User: Which surface of the target, a sarcosine oxidase gamma subunit family protein from Alphaproteobacteria, does this nanobody cover?

Target: MAFNSTVETLPEMGRFSLRCKRENTVAMSKALGFELPSSISEIAQSGNRSVLKLGPDEWMLTCPMEERSAIERSFAAIYPDAVHSLTDISSREVSIRISGPEAEELLTTSCPRDLSELKSGRGVRTIFDSVQVILTREDRDQFRLDVWRSFVPHVMGLLTVAVAEFECGL

Starting binder: EVQLVESGGGLVQAGGSLRLSCAASGSISIYNIMRWYRQAPGKQRELVASISSDGRTDYVDSVKGRFTISRDNAENTLYLQMNSLKPEDTAVYYCWDLTYRGVLKPYWGQGTQVTVSS

Model: It covers the target's C-terminal helix and a strand near the N-terminus. The binder's CDR1 lies against the helix, while CDR3 touches the helix and pairs with the strand through backbone hydrogen bonds. Numbering is sequential along each chain, not by an antibody scheme. However plausible they seem, all structures and binding effects here are computed, not measured.

User: Would you expect Tyr31Lys/Ile33Leu to loosen the binder's hold?

Model: Yes, the predicted hold loosens greatly. In the parent, meaning the best design so far, CDR1's Tyr31 rests on target Pro153 and Met156, and Ile33 on target Thr160 and Val161. The variant has no reliable placement. Lysine may suit this largely nonpolar patch poorly, but either replacement could be responsible.

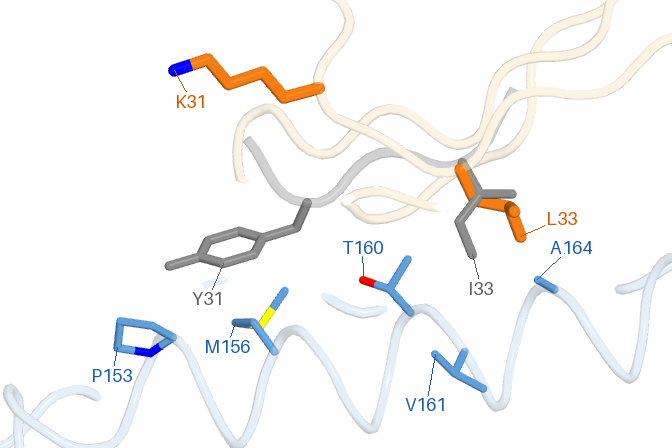
Tyr31Lys/Ile33Leu overlaid on the parent's pose, with old side chains gray, new ones orange, and target Pro153, Met156, Thr160 and Val161 blue. Throughout, dashed lines are the polar contacts of just the one model drawn; some don't hold up in repeat predictions, and the text doesn't count them.

User: Does Trp96Lys/Leu98Phe strengthen binding?

Model: No, predicted binding gets much weaker. In the parent's CDR3, Trp96 meets target Ala164 and Glu167, while Leu98 meets target Thr160, Val163 and Ala164. No convincing complex emerges afterward, perhaps through lost packing, crowding, or both.

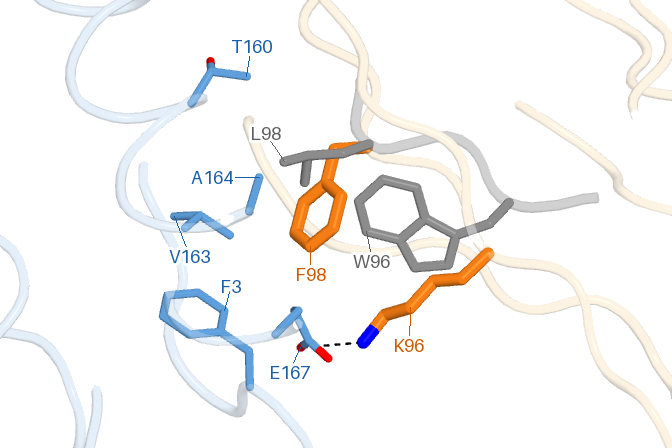
Trp96Lys/Leu98Phe beside target Thr160, Val163, Ala164 and Glu167.

User: Would Leu104Ser be preferred over the parent?

Model: No, the parent is predicted to bind far better. Its Leu104, in CDR3, pairs with target Val7 through the backbone and bridges that residue to Thr160 and Val163 on the helix. With serine, probably too small and polar for that job, the binder's position is uncertain.

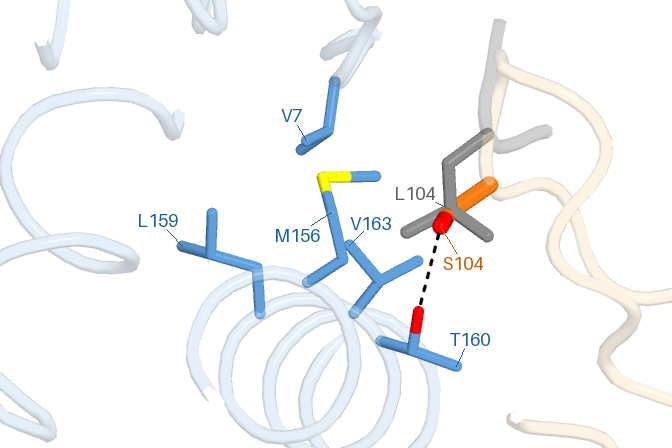
Leu104Ser beside target Val7, Thr160 and Val163.

User: Does Trp96His help or hurt?

Model: It hurts predicted binding badly, leaving no dependable pose. Histidine's smaller, more polar ring presumably cannot cover target Ala164 and Glu167 as tryptophan does.

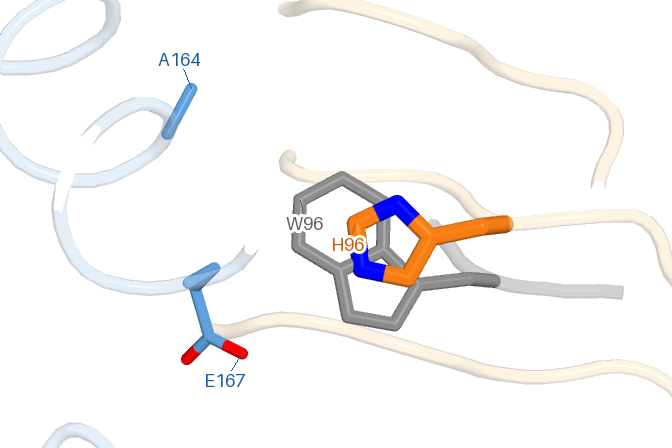
Trp96His beside target Ala164 and Glu167.

User: Should Arg101Asp be considered a gain-of-binding variant?

Model: Yes, it gains predicted binding and becomes the parent. Neither residue at this CDR3 position touches the target consistently. Binder Asp58 picks up a contact with target Leu170, but the local contacts do not explain the gain.

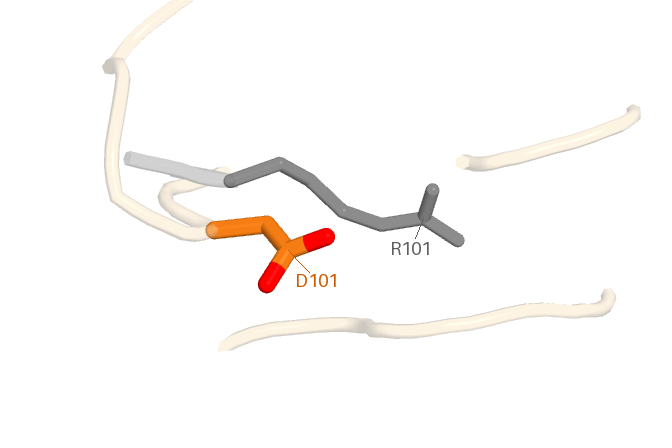
Arg101Asp, with no target residue near enough to draw.

User: Would you expect Tyr59Arg to loosen the hold?

Model: Yes, the modelled hold loosens. Tyr59, in CDR2, only grazes target Leu170. Arginine makes no lasting contact, and neighboring Asp58 loses Leu170 too, so tyrosine may help position this edge of the binder.

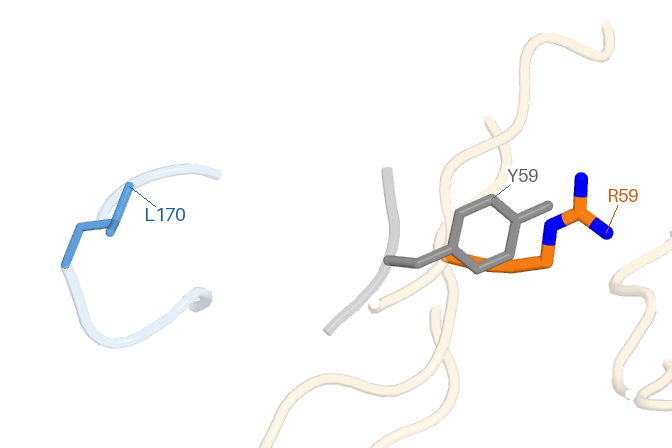
Tyr59Arg beside target Leu170.

User: Does Leu104Glu strengthen binding?

Model: No, computed binding is far weaker, with no trustworthy pose. Leucine's largely nonpolar setting among target Val7, Thr160 and Val163 is probably a costly place to bury a charge.

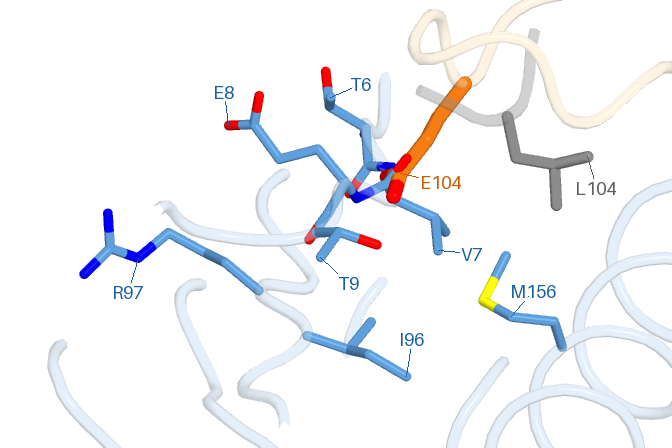
Leu104Glu overlaid on the parent's pose, near target Val7, Glu8, Thr9 and Met156.

User: Would Ile33Gln/Arg35Lys be preferred for engaging the target?

Model: No, the parent is expected to bind much better. Its Ile33 covers target Thr160, Val161 and Ala164. Arg35, also in CDR1, hydrogen-bonds to the Ala164 backbone and touches target Cys168. The variant cannot be placed reliably. Glutamine adds polarity and lysine has less reach, and either might matter.

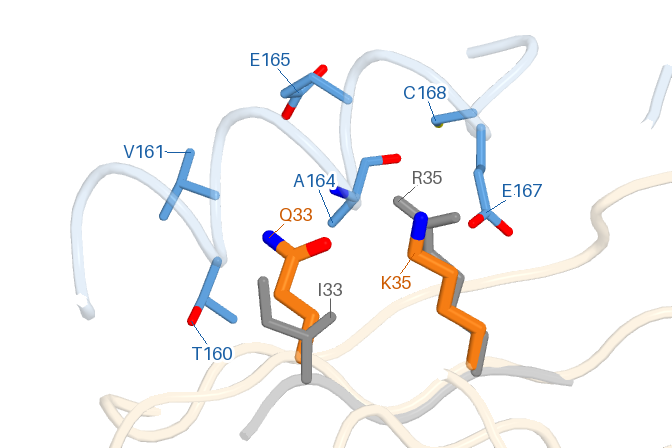
Ile33Gln/Arg35Lys overlaid on the parent's pose, near target Thr160, Val161, Ala164 and Cys168.

User: Does Tyr100Phe/Leu104Ile help or hurt?

Model: It helps predicted binding, and both replacements carry forward. In CDR3, Phe100 gives up tyrosine's hydrogen bond to target Thr9 but lies against Thr9 and Met156. Ile104 keeps leucine's contacts and adds target Met156 and Leu159. Fuller hydrophobic packing is a plausible cause, though neither replacement can be credited alone.

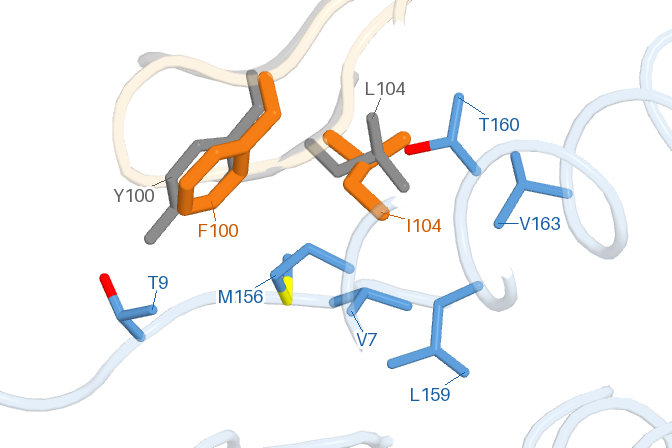
Tyr100Phe/Leu104Ile beside target Val7, Thr9, Met156 and Leu159.

User: Should Gly102Arg/Ile104Phe count as a gain-of-binding variant?

Model: No, it suffers a large predicted loss. The parent's Gly102, in CDR3, pairs with the backbone of target Thr9, and its Ile104 fits between strand and helix. The variant has no clear pose. Phenylalanine may overfill that space, but this design cannot separate the two effects.

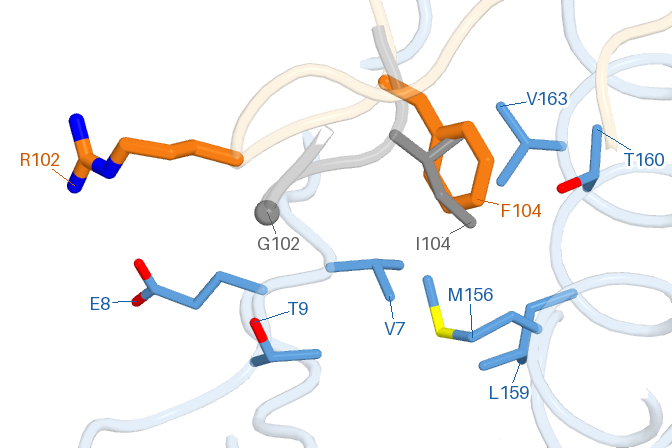
Gly102Arg/Ile104Phe beside target Val7, Glu8, Thr9 and Leu159.

User: Would you expect Ile33Trp/Phe100Glu to loosen the hold?

Model: Yes, it loosens sharply in the prediction. Trp33 merely brushes target Ala164, losing isoleucine's contacts with Thr160 and Val161. Glu100 only skims target Met156 and Thr160. Binder Pro106 gains target Phe3, but binder Tyr31 leaves Pro153 and Gly157. Bulk at 33 and charge at 100 could each spoil the fit.

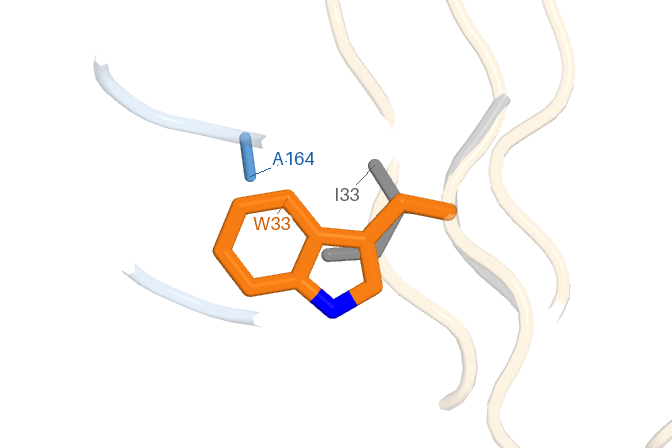
Ile33Trp near target Ala164, with the parent overlaid on the new pose.

User: Does Phe100Met/Gly102Phe strengthen binding?

Model: No, binding is predicted to weaken greatly. Met100 keeps target Met156 but loses Thr9, while Phe102 retains the backbone pairing with Thr9 and adds a hydrogen bond to it. Farther away, binder Tyr31 loses target Gly157, and binder Ile33 loses Thr160 and Val161, suggesting that the altered CDR3 unseats CDR1.

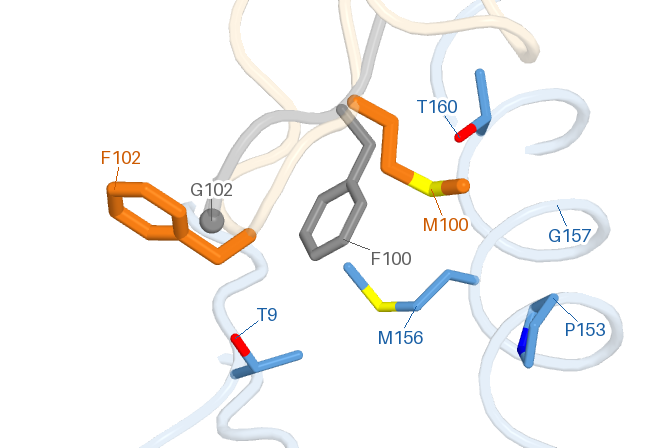
Phe100Met/Gly102Phe beside target Thr9, Met156, Gly157 and Thr160.

User: Would Ile33Tyr/Ile104Thr be preferred over the parent?

Model: No, the parent's modelled binding is far better. Tyr33 keeps isoleucine's helix contacts, but Thr104 abandons target Val7 and the helix for Phe3. The binder shifts, its Arg56 gaining a hydrogen bond to target His154 as its Arg35 loses the one to Ala164. Threonine may be too polar an anchor, although tyrosine could contribute.

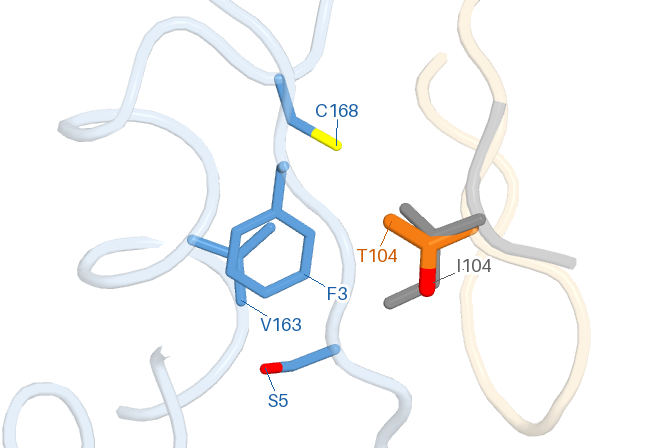
Ile104Thr near target Phe3, Ser5, Val163 and Cys168, with the parent overlaid on the new pose.

User: Does Ile33Asn/Arg35Lys help or hurt?

Model: It hurts predicted binding severely. Asn33 loses the helix packing and scarcely reaches target Glu167. Lys35 forms a salt bridge with Glu167 in place of arginine's bonds to the target backbone at Ala164 and Glu167. The binder slides toward target Ala2 and Phe3, and the new contacts apparently cannot repay those lost.

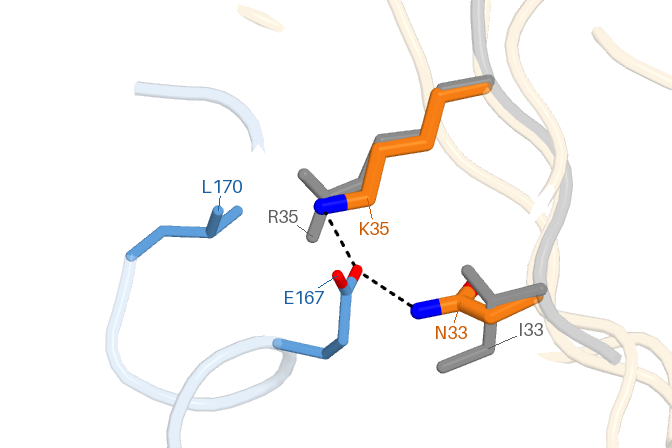
Ile33Asn/Arg35Lys near target Glu167 and Leu170, with the parent overlaid on the new pose.

User: Should Ile30Ser/Gly102Arg be considered a gain-of-binding variant?

Model: Yes, it gains predicted binding, and both replacements are kept. Arg102 preserves the backbone pairing with target Thr9, adds hydrogen bonding and packing there, and forms a salt bridge with target Glu8. In CDR1, Ser30 lightly touches target Pro153, whereas isoleucine has no steady partner. Binder Tyr31 trades Pro153 for Thr160 and Val161, and binder Phe100 loses Thr9. Arginine's contacts offer a likely explanation, but serine may share the credit.

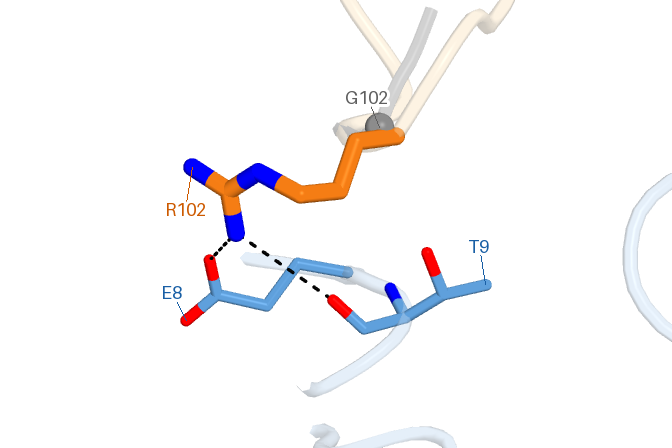
Gly102Arg beside target Glu8 and Thr9.

User: Which design is best overall?

Model: The one carrying Ile30Ser/Tyr100Phe/Arg101Asp/Gly102Arg/Leu104Ile. It is predicted to bind far better than the start, with a confidently modelled interface.

Final binder: EVQLVESGGGLVQAGGSLRLSCAASGSISSYNIMRWYRQAPGKQRELVASISSDGRTDYVDSVKGRFTISRDNAENTLYLQMNSLKPEDTAVYYCWDLTFDRVIKPYWGQGTQVTVSS

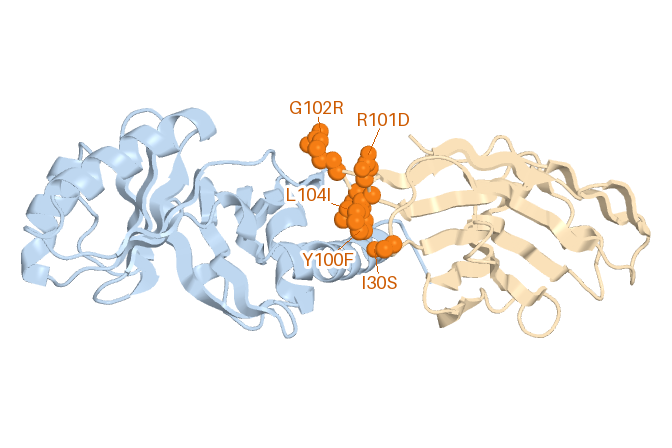
The final complex, with the target pale blue, the binder pale orange, and side chains that differ from the start as orange spheres.

User: What does this target want from a binder?

Model: The predictions favor a branched hydrophobic side chain at binder position 104, filling the space between target Val7 and the helix, with isoleucine in the best design. Serine and glutamate fare badly there, as do pairs containing threonine or phenylalanine. Along the strand, they favor backbone pairing from binder positions 102 and 104, with Arg102 able to reach target Glu8.

Against the helix, they favor aromatic rings at binder positions 31, 96 and 100, aliphatic Ile33 and Leu98, and Arg35 bonding to the target backbone, though among these only Trp96 is tested alone. At the binder's edges, they prefer Asp101 and Tyr59 to arginine. They argue against adding charge, polarity or much bulk to the hydrophobic center, and against new contacts that come at the price of displacing CDR1 from the helix.